Student: The target is an Immunity protein 30 domain-containing protein from Alteromonadales, with this sequence: MKILQYGNEYLDSLLEGNPESLAYLFHTRIVKWNEPLVSEDECTYGLFNDVEESIKPYIAFDLIPAALDILHSCKKPSEIDCALWLLLGLIESTQTTEIPPALKSSIQHINELAKSSGESQINTVKSISEYYRNGL

The starting binder is this nanobody: EVQLVESGGGLVQAGGSLRLSCVASGITDGLYSMAWYRQPPGNERDWVATIIAKYTIYADSVKGRFTVSRDNAKNTLYLQMNSLEPEDTATYYCWDISDDIWGQGTLVTVSS

Here is the predicted structure of the unmutated complex.
């Protein structure tokens, strides 16, 4: 099964900034979490590659609040890991160090989530903080 | 642990409406990452709708006819099904994505 064979409607809508399409793509990755042909990293890595290669920086910036909403809806460490990778990928696609207001207000809670979840999650949040160097 | 119980299924004529409920019990702090699936007779489970945080998304076959909603005070997920068609006949399941827990299902039969 091809992980990234989208219906064009969902990919086009995401690239236009539709937050429901972001939630749909996240959902499809979570559903495939335990499939034999998809590793934990590949669960969200494929979503990154498709989005990172095509998304415009201002749309990535505008989607940060939706990625945070998705992260805050997660409970399992594996889901939190996926949501943090999605968040970091969008952040890097913004091509700016301007801190989104939603991220600034959430960062303390995000750090607490990562500490309760595991080392991978802590490392991803560290990468997010390093992207913004001393600004979070 | 978390348990999910679907209800509200039954026999309905084409064009009719039905509302399914999925009640969660056990240790949960809300129904933020949930989905509805359905299994038509003799077929595999098909995705119907998903709610993640405040975002709802639907399969093309049900867009405009089905609405997912949630009442966290009652730990209940709903699926409002309008304009039902015979091809909507299936056992409907709710799924707690985070806990990877499925309900037992509720049968919906749409007669022509």
């Amino acid at each position: 099964m091809k992980i990234l064979q989208y219906g064009n409607e969902y990919l086009d809508s995401l690239l236009e900034g539709n937050p429901e399409s972001l939630a749909y793509l996240f959902h499809t990755r979570i559903v495939k979490w335990n499939e034999p042909l998809v590793s934990e990293d590949e669960c969200t890595y494929g979503l990154f590659n498709d989005v990172e290669e095509s998304i415009k920086p201002y749309i990535a910036f505008d989607l940060i609040p939706a990625a945070l909403d998705i992260l805050h809806s997660c409970k399992k460490p594996s889901e939190i890991d996926c949501a943090l990778w999605l968040l970091l990928g969008l952040i890097e696609s913004t091509q700016t160090t301007e801190i989104p207001p939603a991220l600034k207000s959430s960062i303390q809670h995000i750090n607490e989530l990562a500490k309760s979840s595991g080392e991978s999650q802590i490392n991803t949040v560290k990468s997010i903080s390093e992207y913004y160097r001393n600004g979070l | 642990e978390v348990q999910l119980v679907e209800s509200g299924g039954g026999l309905v004529q084409a064009g009719g409406s039905l509302r399914l409920s999925c009640v969660a019990s056990g240790i949960t702090d809300g129904l933020y990452s949930m989905a509805w699936y359905r299994q038509p007779p003799g077929n595999e489970r098909d995705w119907v709708a998903t709610i993640i945080a405040k975002y709802t998304i639907y399969a093309d076959s049900v867009k405009g006819r089905f609405t997912v909603s949630r009442d966290n005070a009652k730990n209940t997920l709903y699926l409002q099904m309008n304009s039902l068609e015979p091809e909507d006949t299936a056992t409907y399941y709710c799924w707690d994505i985070s806990d990877d827990i499925w309900g037992q299902g509720t049968l919906v039969t749409v007669s022509s």

How does it sit?

Tutor: Mostly against helices. With each chain numbered sequentially, the binder's CDR2 residues T50, I52, Y55 and I57 cover a patch including target A23, Y24, H27 and I70, flanked by framework W47. CDR1 and CDR3 reach target S73 through E79, a stretch containing a loop. All structures and binding outcomes here are computed, not measured.

Student: Taking that as the template, would Y55D likely compromise the binder's hold?

Tutor: Yes, the predicted hold is far weaker. Binder Y55 lies against target P19, E20, A23 and A66 and hydrogen-bonds to D69. The mutant has no reliable pose, but aspartate plausibly gives up that ring packing and brings negative charge near two acids.

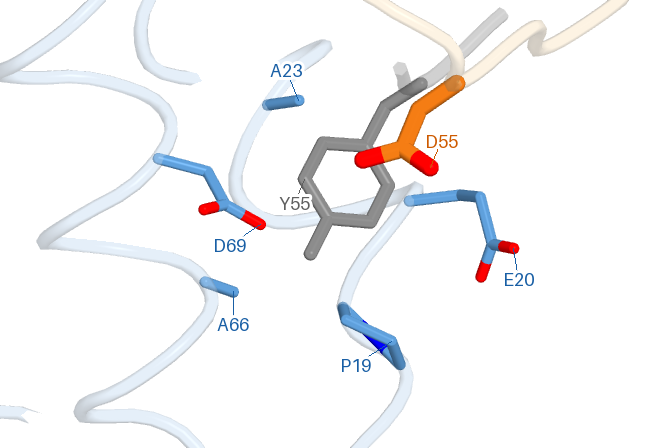
Y55D beside target P19, E20, A23, A66 and D69, with the old side chain gray, the new one orange and target residues blue. These views use one predicted model apiece and draw its polar contacts as dashes; the text follows the consensus of the predictions, so the two can differ.

Student: Does S98K make the binder stickier?

Tutor: No, it is predicted to be far less sticky. In CDR3, S98 hydrogen-bonds to target E79 and, through the backbone, to K76. No convincing pose emerges with lysine, which may be too long here, even with an acid nearby.

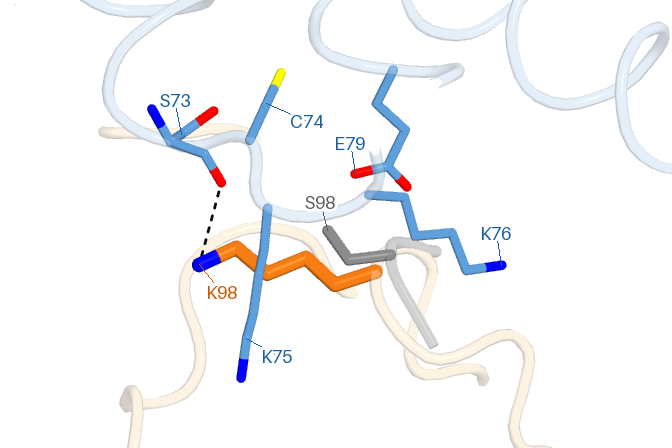
S98K with target K75, K76 and E79.

Student: Is binding worse or better with Y32D/Y58F?

Tutor: Far better in the prediction, so this becomes the template. CDR1 position 32 touches target S73 before and after. CDR2 position 58 goes from grazing target Y10 to a backbone hydrogen bond with it. Binder W47, I52 and I57 gain contact with target H27, F26 and A23 respectively, while G30 loses its backbone bond to target K75. The binder may be settling closer to the helices, but neither edit can take sole credit.

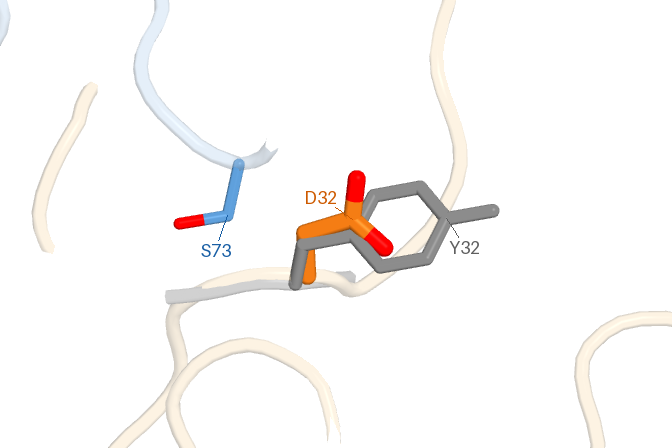
Y32D beside target S73.

Student: Does T56I lose or gain affinity against that template?

Tutor: It loses a great deal of predicted affinity. CDR2's T56 only brushes target Y10 and E20, and isoleucine brushes just E20. Such faint contacts don't explain the drop.

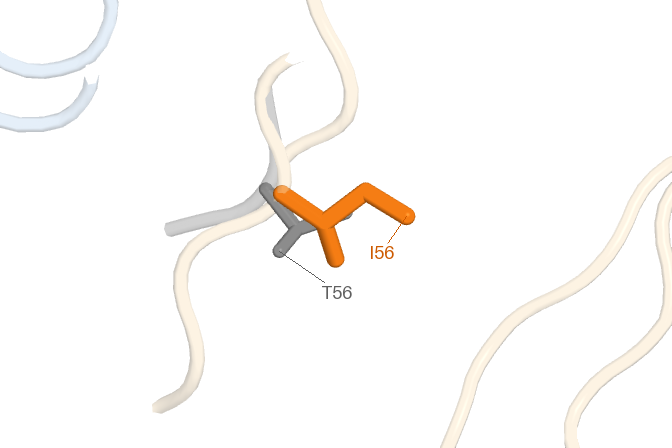
T56I, with no target residue close enough to draw.

Student: Before I put I52L on the order sheet, does it hurt binding?

Tutor: Yes, predicted binding suffers. Binder I52 nestles against target F26, H27 and I70. Leucine keeps H27 and picks up A23 but leaves F26 and I70, and binder I57 slips off target Y10. The two side chains are equally large and greasy, so branching probably matters.

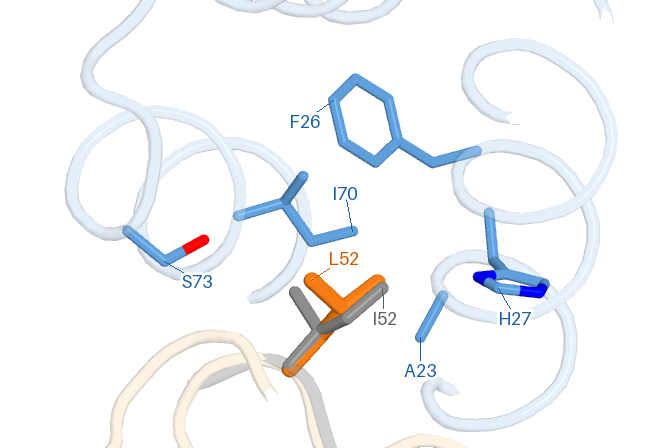
I52L among target A23, F26, H27 and I70.

Student: Claim: the I57F mutant binds better than the template. Agree or disagree?

Tutor: Disagree; it is modelled as far worse. Binder I57 spans target Y10, E20, A23, Y24 and H27. Phenylalanine keeps all but E20, a modest change for such a drop. A flat ring may fit less well than a branched aliphatic chain.

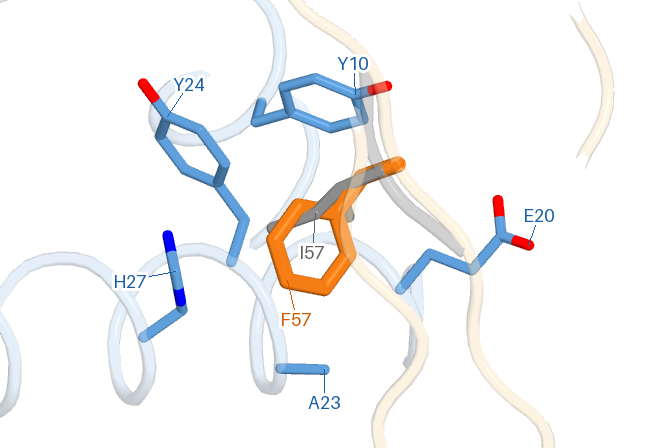
I57F among target Y10, E20, A23, Y24 and H27.

Student: Would S98T likely loosen the hold?

Tutor: Yes, the computed hold is much looser. Binder S98 now rests on target K75 and hydrogen-bonds to E79. Threonine touches K75, K76 and E79 and makes a backbone bond to K76, but the E79 bond disappears. Binder I52 also leaves target F26 and I70, and I57 leaves Y10. An extra methyl seems enough to shift the binder.

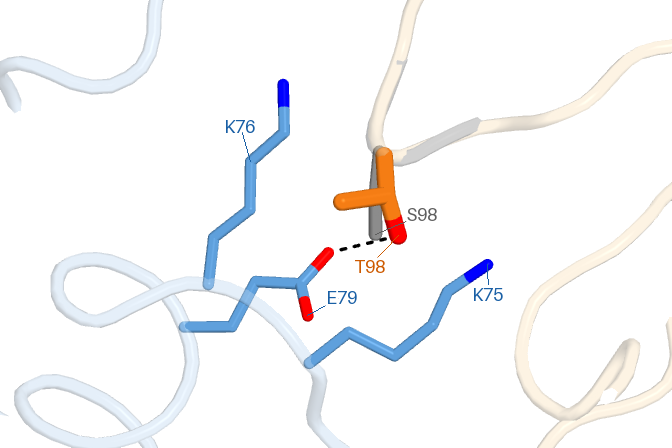
S98T with target K75, K76 and E79, the old binder laid onto the new pose.

Student: Is the I57H mutant stickier?

Tutor: No, far less sticky by prediction. Isoleucine's broad contact around target A23 and Y24 gives way to no dependable pose. As with phenylalanine, a ring may be the wrong shape, and this one is more polar too.

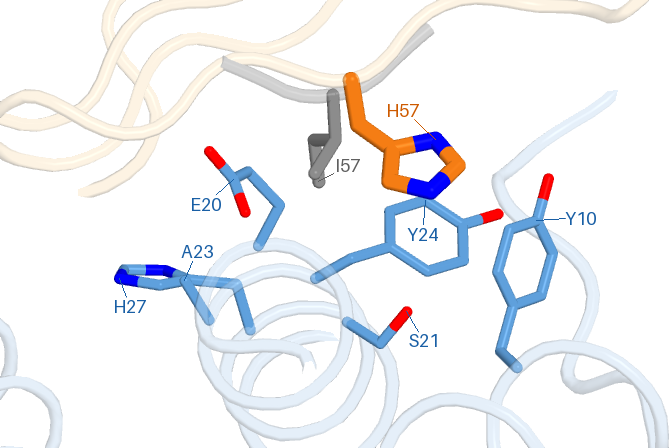
I57H among target Y10, E20, A23, Y24 and H27.

Student: Is binding worse or better with S33M?

Tutor: Better, as modelled, and it joins the template. CDR1's S33 hardly reaches target S73, whereas methionine lies against F26, S73, C74 and E79. Its long, flexible, nonpolar chain appears to fill space that serine leaves empty.

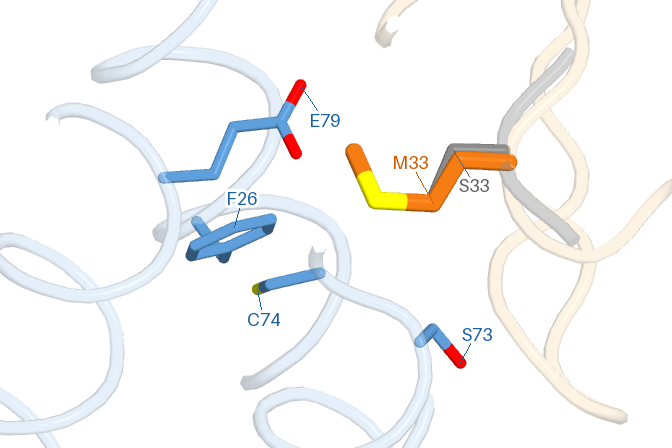
S33M with target F26, S73, C74 and E79.

Student: Does D32H/I52T lose or gain affinity?

Tutor: Predicted affinity falls sharply. In the template, binder D32 touches target S73, and I52 sits on A23, H27 and I70. The mutant cannot be placed with confidence. Smaller, polar threonine may suit that greasy patch poorly, though the histidine could also contribute.

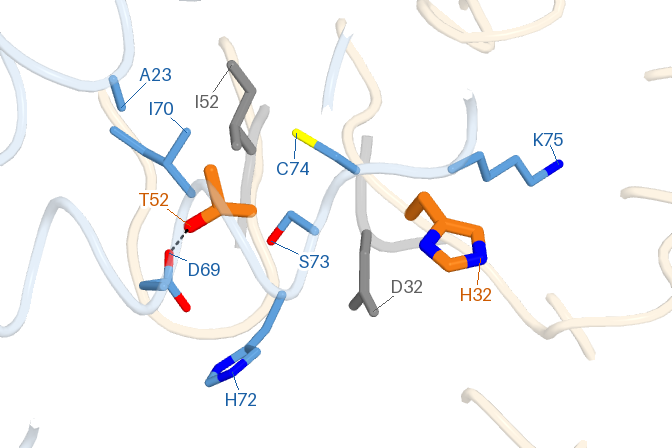
D32H/I52T near target A23, I70, S73 and K75.

Student: If I order F58A, does binding suffer?

Tutor: No, it is predicted to be essentially neutral, and F58 stays. In this template, binder F58 only skims target Y10, while alanine makes a backbone hydrogen bond to it. The ring appears dispensable.

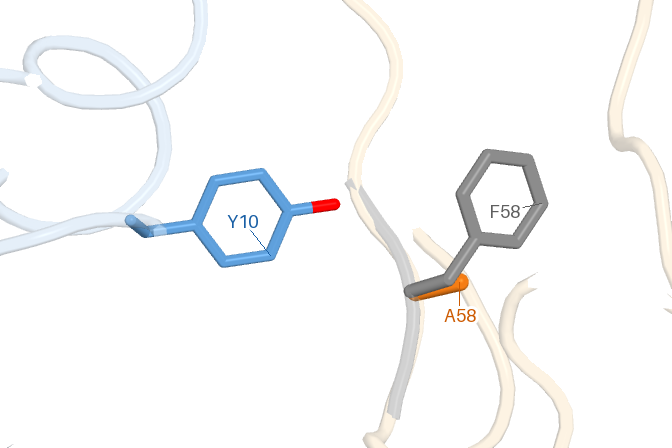
F58A beside target Y10.

Student: Claim: D99E improves on the template. Agree?

Tutor: Disagree; predicted binding is about equal, so D99 stays. This CDR3 aspartate forms a salt bridge with target K75, which the longer glutamate scarcely touches. That bridge may be worth little, as is common for charge pairs exposed to water.

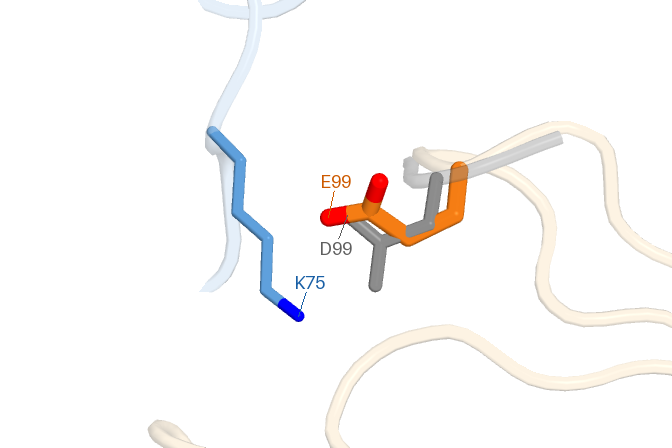
D99E beside target K75.

Student: Would I52F/F58N likely compromise the hold?

Tutor: Yes, severely, in the prediction. At binder position 52, phenylalanine keeps target A23 and I70 but trades H27 for S73. Position 58 still only grazes target Y10. Binder M33 loses target E79 and I57 loses Y10 and E20, although K54 gains a salt bridge to D69. Since position 58 tolerates alanine, I suspect the bulky ring at 52, but the edits aren't separated.

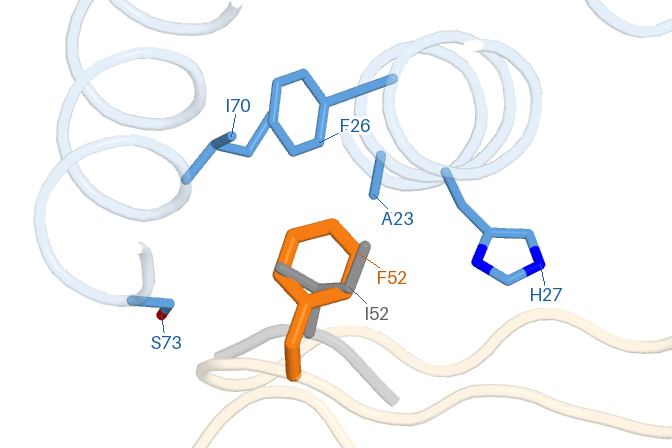
I52F among target A23, F26, H27, I70 and S73.

Student: Does D32K/F58Y make it stickier?

Tutor: No, it is modelled as about equally sticky, so the template stands. Binder K32 keeps target S73 and adds K75, and Y58 makes a backbone bond to target Y10. Reversing the charge at 32 has no evident cost in this pairing, which argues against the acid being essential.

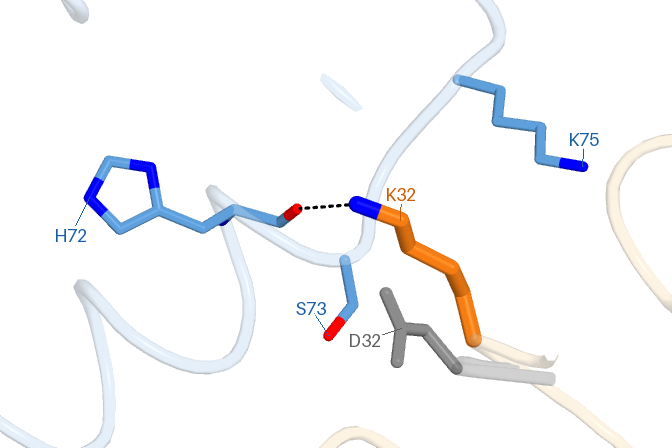
D32K near target H72, S73 and K75.

Student: Is binding worse or better with T50L/I97V?

Tutor: Far worse, as computed. Binder T50 touches and hydrogen-bonds to target H27; leucine touches Y24 and H27 but has no hydroxyl for that bond. CDR3 position 97 goes from skirting target I30, K76 and E79 to resting on H27. Binder W47 and I57 both lose H27, and M33 loses E79, while K54 gains the D69 salt bridge. Disruption around H27 is a plausible cause, from either edit or both.

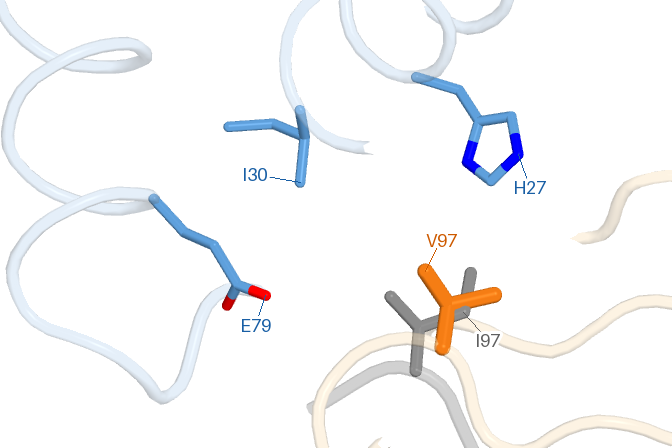
I97V near target H27, I30 and E79.

Student: Does M33K/T56H lose or gain affinity?

Tutor: It loses predicted affinity. Binder K33 forms a salt bridge with target E79, hydrogen-bonds to the S73 backbone and touches I30, but gives up methionine's packing on F26 and C74. Position 56 remains marginal. Binder D29 gains contact with target K75, and K54 pairs with D69. The polar gains may not repay the lost packing, though T56H could be responsible, since isoleucine there also fares badly.

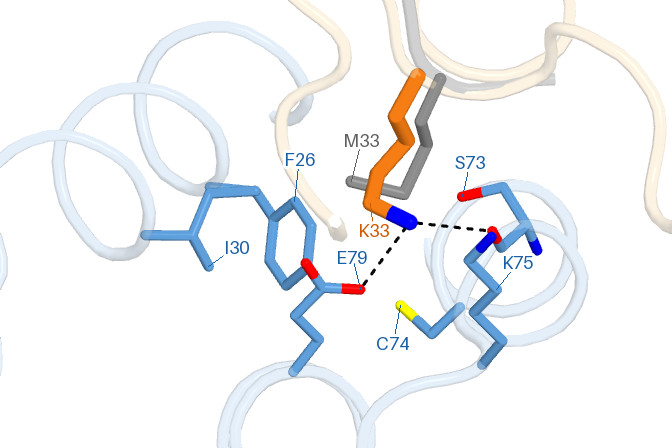
M33K with target F26, I30, S73, C74 and E79.

Student: Before ordering S98Y, should I expect it to hurt binding?

Tutor: Yes, predicted binding suffers badly. Binder S98 touches target K75 and bonds to E79, while tyrosine yields no trustworthy pose. Lysine, threonine and tyrosine are all larger than serine, so limited room is a reasonable inference.

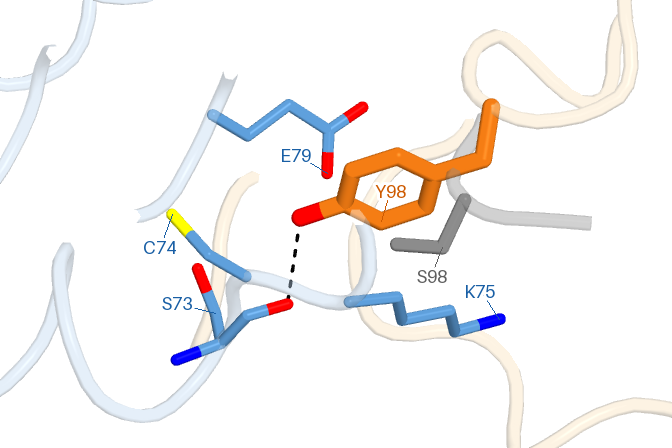
S98Y with target S73, C74, K75 and E79.

Student: Which design comes out best overall?

Tutor: The one carrying Y32D/S33M/Y58F, with a confidently modelled interface and far better predicted binding than the start: EVQLVESGGGLVQAGGSLRLSCVASGITDGLDMMAWYRQPPGNERDWVATIIAKYTIFADSVKGRFTVSRDNAKNTLYLQMNSLEPEDTATYYCWDISDDIWGQGTLVTVSS

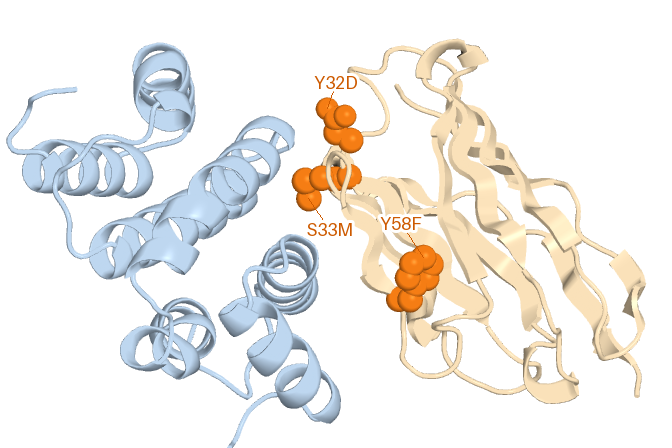
The final complex, with the target pale blue, the binder pale orange and side chains that differ from the start as orange spheres.

Student: So what does this target want from a binder?

Tutor: The predictions favor a close-fitting CDR2: tyrosine at binder 55, packing near target P19 and bonding to D69, and isoleucines at 52 and 57, covering the surface around target A23 and H27. Threonine at 50 supplies a hydrogen bond to H27, though it is never changed alone. Toward the target's loop, they favor methionine at binder 33, reaching F26 and C74, and a small serine at 98, bonding to E79.

Binder positions 32, 58 and 99 look more forgiving, but T56 is best kept despite its faint contacts. The predictions argue against an acid at 55, rings at 57, reshaping 52 and adding bulk at 98, or counting on a new salt bridge to make up for lost packing.